# Side-chain chemistry at a nanobody interface with UPF0225 protein CGSHiGG_04185

A site that mixes aromatic rings, aliphatic side chains, charges and loop backbone poses a problem of balance: a binder must cover the nonpolar surface without stripping water from polar groups and leaving them unpaired. The target here, UPF0225 protein CGSHiGG_04185 from Haemophilus influenzae, presents such a site to a nanobody (VHH). All structures and effects on binding are computed rather than measured.

Target sequence: MSEISTALSEDCPCQSSHHYADCCGKFHLRQAFPETAEQLMRSRYTAYVLKNIPYIVVTTVPSQQTLLKPRLLQEWADNTTWLGLEILKTESLTKTQSAVEFKAIFQGEECEQAHQERSIFVKIEDRWYFVDPTVSLPTMKQPCVCGSGKKFKHCCGGFL

Starting nanobody: EVQLVESGGGVVQPGGSLRLSCAASGFTIRYYSMYWYRQAAGIERELIARIFYIPFTTYVDSVKGRFTISRDNSENTMYLQMNSLRAEDTGLYYCAAGRGLLDETEENLYWGQGTLVTVSS

Structure prediction before any mutation:
Amino acid sequence: MSEISTALSEDCPCQSSHHYADCCGKFHLRQAFPETAEQLMRSRYTAYVLKNIPYIVVTTVPSQQTLLKPRLLQEWADNTTWLGLEILKTESLTKTQSAVEFKAIFQGEECEQAHQERSIFVKIEDRWYFVDPTVSLPTMKQPCVCGSGKKFKHCCGGFL
Amino acid sequence: EVQLVESGGGVVQPGGSLRLSCAASGFTIRYYSMYWYRQAAGIERELIARIFYIPFTTYVDSVKGRFTISRDNSENTMYLQMNSLRAEDTGLYYCAAGRGLLDETEENLYWGQGTLVTVSS
């Protein structure tokens, strides 16, 4: 279950310097939708912190959503302690694809550790979605996961 | 065709060190969680260390502080640094890989053929 209601009065875990309610919380409550890939990335990081797996699922590219395993995502979230987020770079790749490179700090068994990732996001019908490279992907010649009708290699696949 | 190939096994005295490598081909390890298992004679193989694609690591108690799992995504290779080796560390060491954050079963993993480590005087 989500911990959204207990976090509303606190600083946002994504370290934007805004309160959760005014930052990622409005996206988790579907009162608004991220306008940039960075906003989406921050909201997904915060969703992992708050163990809001439904938000992770619905913000993944629609064609990949049934490939996710919510119980495994929940178990992973329950066993990971996130300590901070730093956005390193954002990049508009095309009008509908963007990259966000970030560093997320988590508690390792003996010390704090960092995970650095460059994530690809695609805009579909005015909504941003995460392109998940950890689930099955189409071949480079098959249609792209985003539903554009382009071959994967000439669309989102070209940036992965 | 996915392949994992272990190397670096051998014979070592108690207290010594070895560094095992697991080279992957046919896929990139970047989006994979990677594992080391070991199998002593007559015993089921056991998970001893894992490194997630987010580089969080875990170890069984018997190897904590002595073994270090690591990965080098640019070389498509995982490593196990084994220090302060003991006779009970003798066994066949396998690397394994699973896509994503967690795998539920060993049947869903890619496996190497194993490399033998013998700790004896």

Residues are numbered sequentially along each chain, not by an antibody scheme. Each variant is made from, and compared with, the working design, meaning the best so far.

## 1. D103E

In the D103E variant, the predicted interaction with the target is about the same. The edit lengthens an acidic CDR3 side chain by one methylene. Neither this variant nor the starting nanobody can be placed reliably on the target, so contacts offer no explanation. The starting sequence remains the working design.

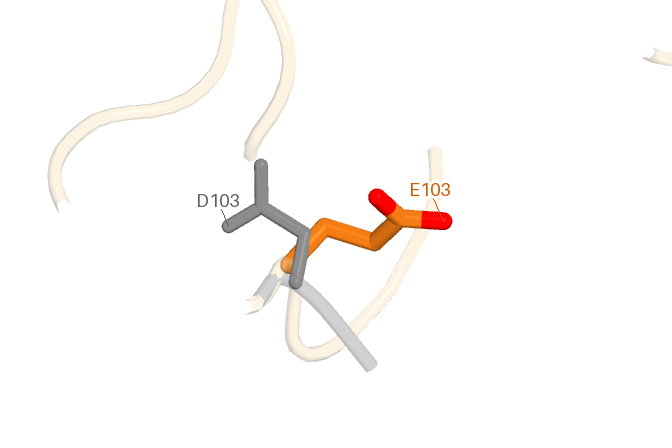
D103E, with the old side chain gray and the new one orange; target residues, blue in close-ups, are too distant to be drawn here. Dashes in these pictures mark polar contacts in a single prediction; the text goes by what most predictions agree on, which may be fewer bonds.

## 2. L102N

Computed for L102N: tighter binding to the target. The nanobody now adopts a defined pose, with N102 of CDR3 just brushing target K69 and L72. A small polar amide plausibly suits this peripheral position better than leucine, although such light contact does not fully explain the gain. L102N is carried forward.

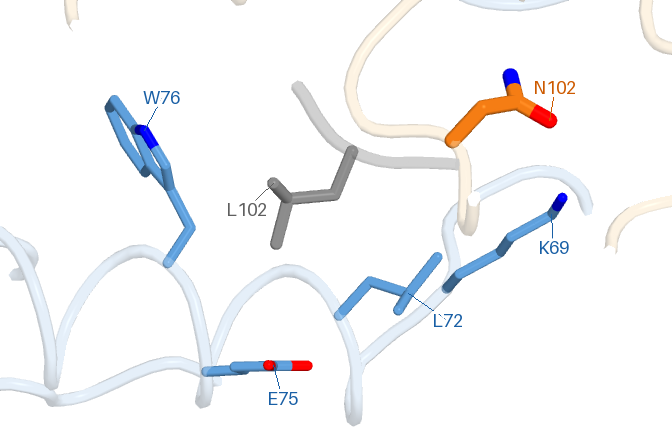
L102N beside target K69, L72, E75 and W76.

## 3. T57E

The binder receives T57E, and the predicted outcome is a decline in binding. T57 in CDR2 grazes target E109, whereas the variant has no dependable pose. Repulsion between the new carboxylate and that of the target is a reasonable inference. T57 stays.

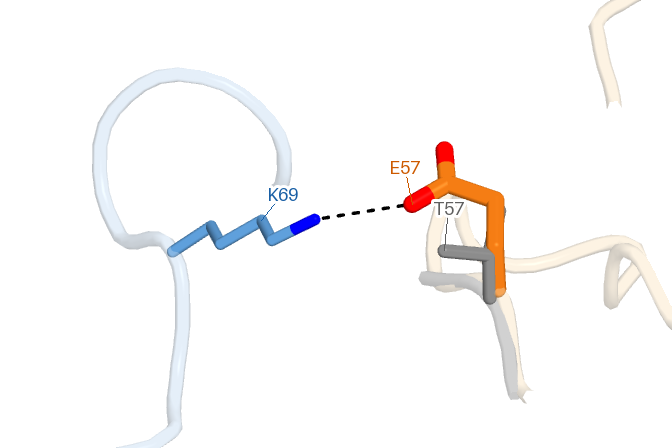
T57E with target K69, the old binder superimposed on the new pose.

## 4. R99L

With R99L, the modelled interaction is greatly weakened. R99 in CDR3 hydrogen-bonds to the backbone of target P133 and V135 and lies against T134 and V135 in the same loop. A leucine side chain cannot donate hydrogen bonds, which may be why the variant no longer settles into a clear pose. R99 is retained.

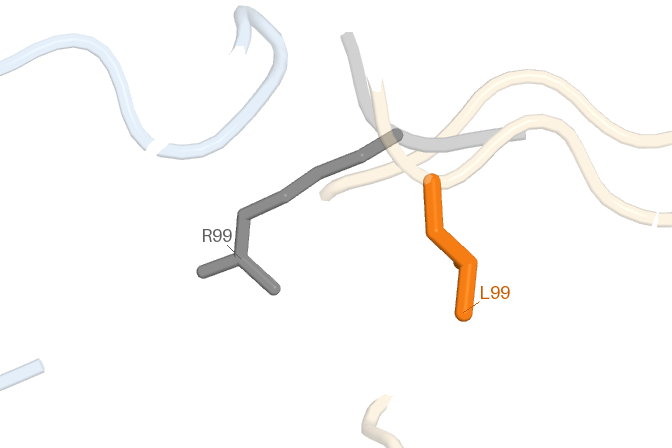
R99L, with the old binder superimposed on the new pose and no target residue near enough to draw.

## 5. I54L

Computed for I54L: essentially unaltered binding. Either isomer at this CDR2 position rests against target W76 and H115, and in the variant binder F56 also meets target T80. These target rings appear to accept an aliphatic partner with either branching pattern. The working design keeps I54.

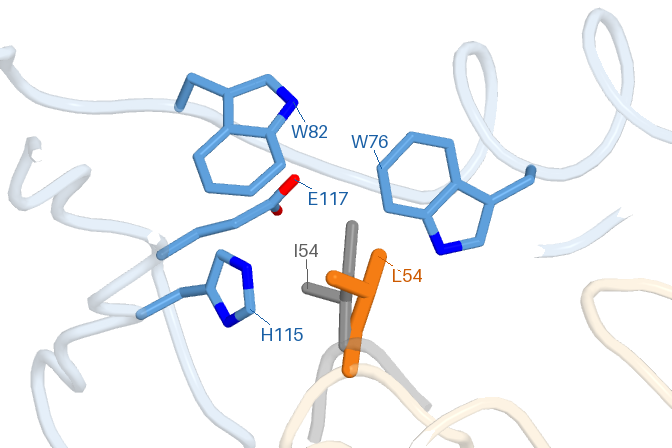
I54L among target W76, W82, H115 and E117.

## 6. F56L+T57A+N102E

The binder is changed by F56L+T57A+N102E, and the predicted outcome is little change in binding. In CDR2, residue 56 shifts from target F106 to N79, and residue 57 gives up its light contact with target E109. In CDR3, E102 forms a salt bridge with target K69, which asparagine only brushed.

Elsewhere, binder G100 gains a backbone-to-backbone hydrogen bond with target T134, binder L101 meets target L72, and binder E104 pairs with target R71. Binder R99 and D103 lose packing against target V135 and L72, respectively. Gains and losses may cancel, but the individual effects cannot be separated here. The variant is set aside.

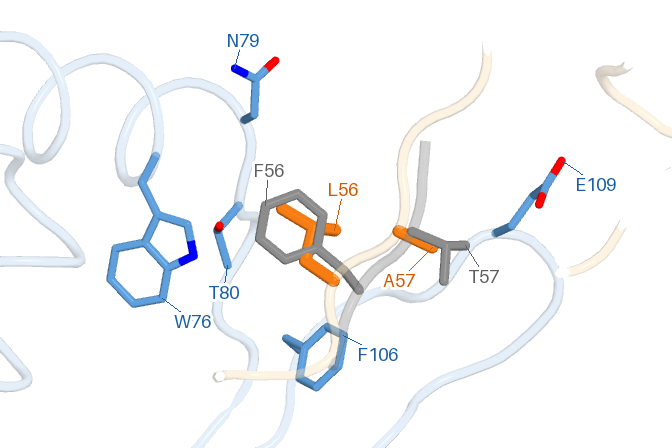
F56L and T57A with target W76, N79, T80, F106 and E109.

## 7. F56K

In the F56K variant, the predicted interaction is greatly strengthened. Phenylalanine simply lies against target F106. Lysine preserves that contact and adds hydrogen bonds to target T80 and the backbone of target N79, while binder L101 gains contact with target L72.

Lysine seems suited to this spot, where a target helix gives way to a loop: its methylene chain can cover an aromatic ring while its ammonium group reaches nearby oxygen atoms. F56K joins L102N in the working design.

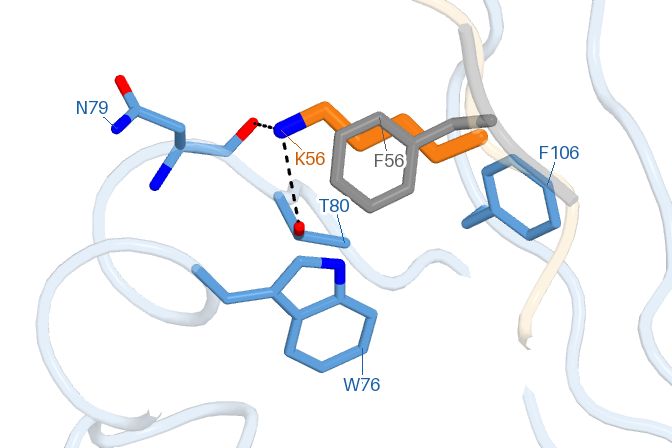
F56K beside target W76, N79, T80 and F106.

## 8. F52R

Computed for F52R: much weaker binding. Arginine at this CDR2 position still contacts target W76, as phenylalanine does. Binder Y53 even gains contact with target H115 and a hydrogen bond to target E117, and binder I54 reaches target F106. However, binder K56 loses its hydrogen bond to target T80, and binder L101 leaves target L72. Those losses, perhaps with the cost of partly burying a charge, appear to outweigh the additions. F52 stays.

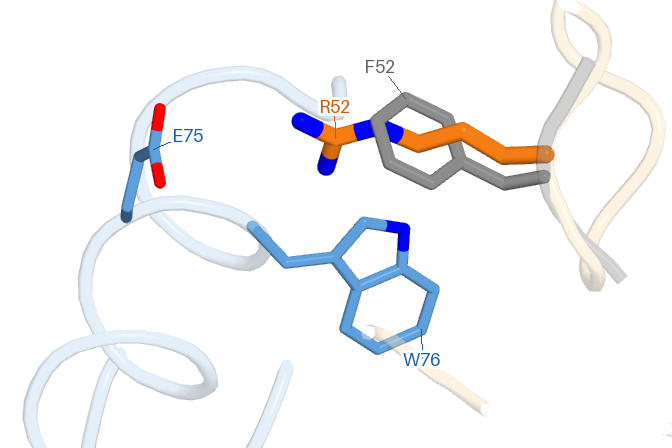
F52R near target E75 and W76.

## 9. F52I+K56S+N102L

The edits F52I+K56S+N102L are made together, and the predicted outcome is a steep decline in binding. No reliable pose remains. The variant removes the ring beside target W76, shortens the side chain that reaches target N79, T80 and F106, and restores the starting leucine at binder position 102. Losing both earlier improvements is a plausible cause, but no single edit can be blamed. None is kept.

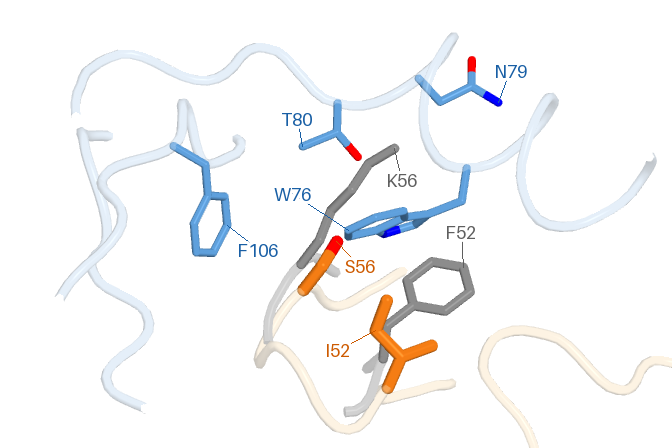
K56S and F52I with target W76, N79, T80 and F106.

## 10. N102E

With N102E alone, the modelled interaction is weakened. Glutamate replaces a glancing contact with target K69 and L72 by a salt bridge to K69. Binder E104 also pairs with target R71, and binder K56 rests against target T80. Yet binder D103 now lies near the like-charged target E75, and binder L101 loses target L72. Exposed salt bridges often yield little net energy, and here they may not repay the repulsion and lost packing. The working design keeps N102.

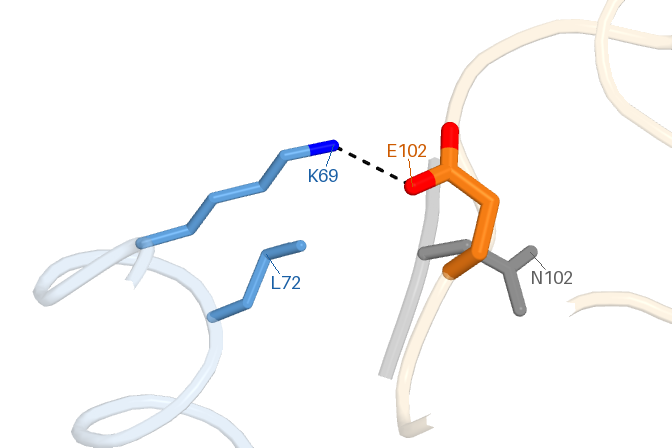
N102E beside target K69 and L72.

## 11. K56Y

Computed for K56Y: much weaker binding. Tyrosine hydrogen-bonds to target E75 and N79 and lies along E75, W76 and N79 of the target, abandoning lysine's contacts with T80 and F106.

The surrounding interface shifts too. Binder Y53 and G100 gain hydrogen bonds to target T134, and binder P55 meets target W82. Meanwhile, binder I54 leaves target H115, and binder R99 loses its contact with target T134 and its bond to the V135 backbone. The rigid ring may impose a less favorable fit on both loops. K56 is retained.

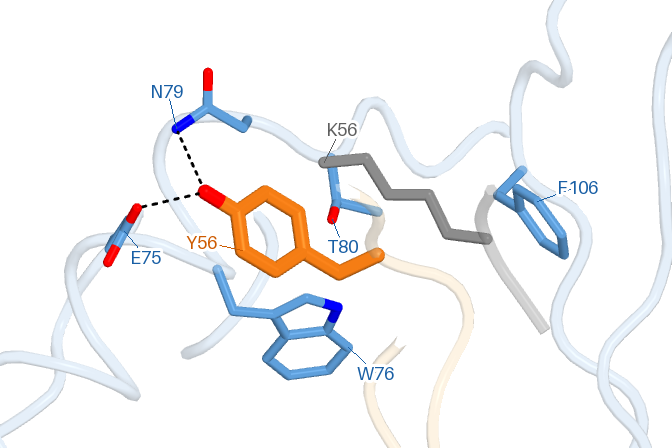
K56Y with target E75, W76, N79, T80 and F106.

## 12. F52S

The binder receives F52S, and the expected outcome is a decline in binding. Serine hardly reaches target W76, against which phenylalanine rests. Binder I54 gains contact with target F106 and a backbone hydrogen bond to target H115, but binder P55 loses that histidine and binder K56 loses its bond to target T80. Poorer coverage of the tryptophan probably contributes. The penalty is milder than with arginine, suggesting that a bulky charge costs more here than a gap. The edit is dropped.

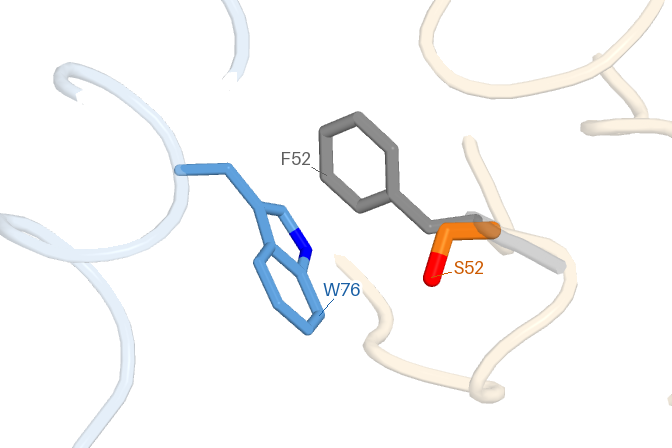
F52S beside target W76.

## 13. L101S

In the L101S variant, the predicted interaction is greatly weakened. L101 in CDR3 nestles against L72, L73 and W76 on a target helix, whereas serine only skims target K69 and L72. Binder Y31 also loses target T134. A new salt bridge from binder K64 to target E109 and contact between binder N102 and target L72 do not compensate. This helical face seems to need a substantial hydrophobic partner, and L101 stays.

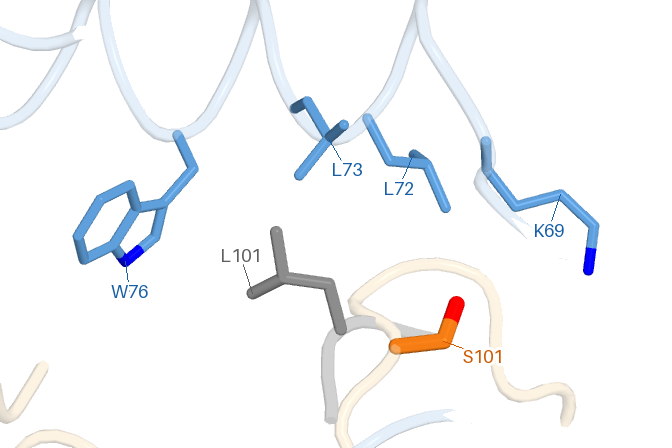
L101S with target K69, L72, L73 and W76.

## 14. F52L

Computed for F52L: roughly unaltered binding. Leucine takes over the contact with target W76, and binder K56 touches target T80 instead of hydrogen-bonding to it. Alongside the arginine and serine results, this suggests that position 52 needs nonpolar bulk but not necessarily a ring. Since the T80 bond disappears here as well, its loss alone is unlikely to explain those declines. The working design keeps F52.

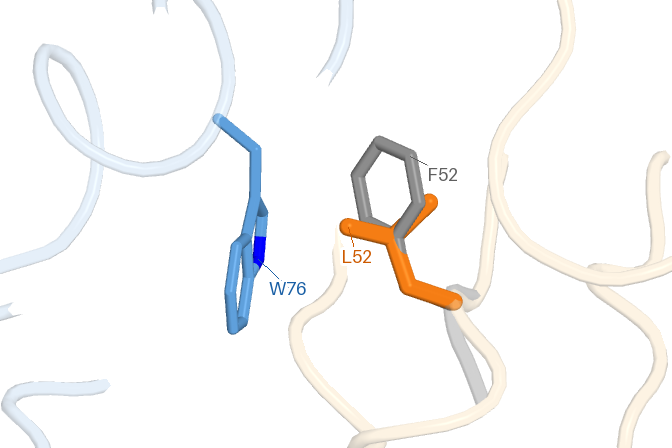
F52L beside target W76.

## 15. G100H+N102E+D103E

CDR3 is changed by G100H+N102E+D103E, and the predicted outcome is an improvement in binding. Where glycine only grazes target T134, H100 lies against both T134 and W76. Binder residues 102 and 103, previously in faint contact, form salt bridges with target K69 and R71, respectively. Binder Y53 gains a hydrogen bond to target E117 and binder K56 meets target W76, while binder R99 gives up its bond to target P133 and its contact with target T134.

N102E alone is unfavorable, so the gain appears to depend on its companions. Histidine may fill unused space, and the longer E103 may steer its charge toward target R71 and away from E75, but neither effect is isolated in this background. All three edits are carried forward.

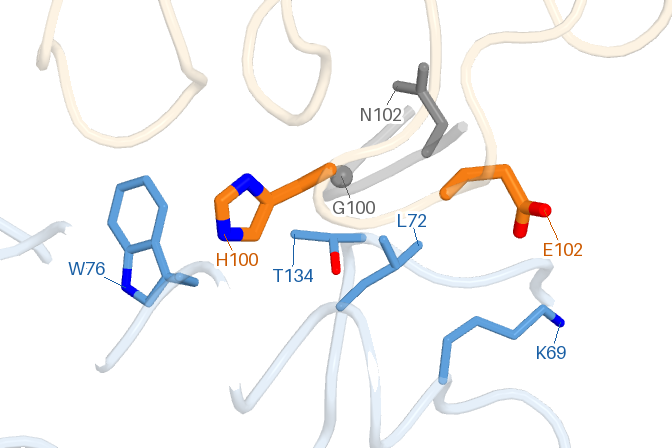
G100H and N102E with target K69, L72, W76 and T134.

## 16. K56L

With K56L, the modelled interaction is weakened. Leucine maintains contact with target W76 and F106 but cannot reproduce lysine's hydrogen bonds to target N79 and T80. Binder R99 also loses its hydrogen bond and packing with target V135. Nonpolar contact therefore seems to supply only part of lysine's contribution. K56 is retained.

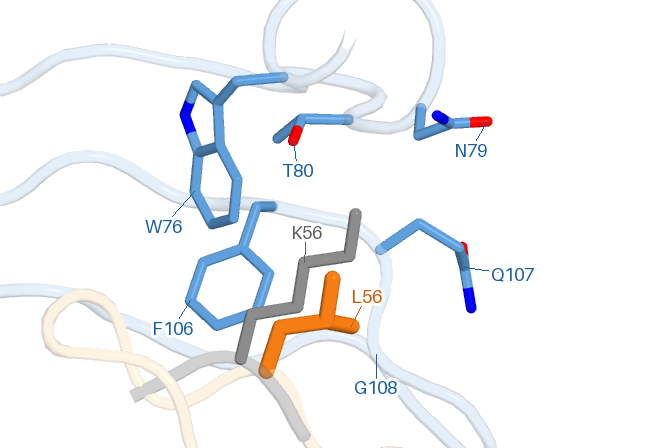
K56L with target W76, N79, T80, F106, Q107 and G108.

## The final design and what the target favors

The best design overall is variant 15, which carries F56K+G100H+L102E+D103E relative to the start. Its predicted binding is far better than that of the starting nanobody, and its interface is modelled with moderate confidence.

Final nanobody: EVQLVESGGGVVQPGGSLRLSCAASGFTIRYYSMYWYRQAAGIERELIARIFYIPKTTYVDSVKGRFTISRDNSENTMYLQMNSLRAEDTGLYYCAAGRHLEEETEENLYWGQGTLVTVSS

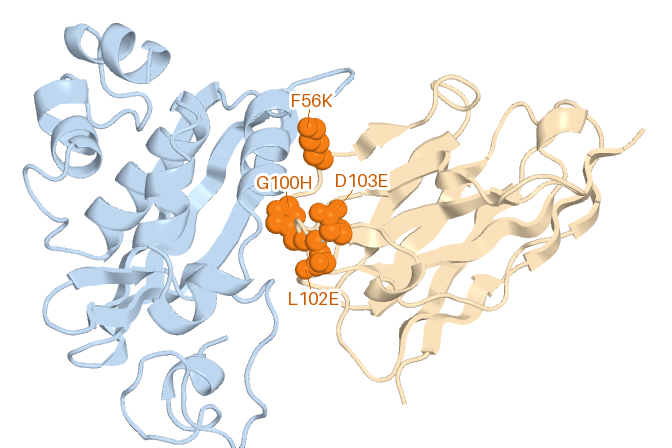
The whole final complex, with the target pale blue, the binder pale orange and side chains that differ from the start as orange spheres.

The predictions favor a hydrophobic center around target W76. Binder L101 covers the helical face, phenylalanine or leucine serves at position 52, and isoleucine or leucine at 54. Binder Y31, Y53 and P55 extend the interface over target P133, T134, H115 and F106, although alternatives to them are untested.

Around this center, the predictions favor long, flexible hydrogen-bond donors: binder K56 for target N79 and T80, and binder R99 for the target backbone at V135. Glutamates at binder positions 102 and 103, facing target K69 and R71, are favored as a set with H100.

The predictions disfavor serine at binder position 52 or 101, arginine at 52, aromatic residues or leucine in place of K56, leucine at 99 or 102, and acids brought close to target E75 or E109. New polar contacts appear to help most when the hydrophobic center stays intact.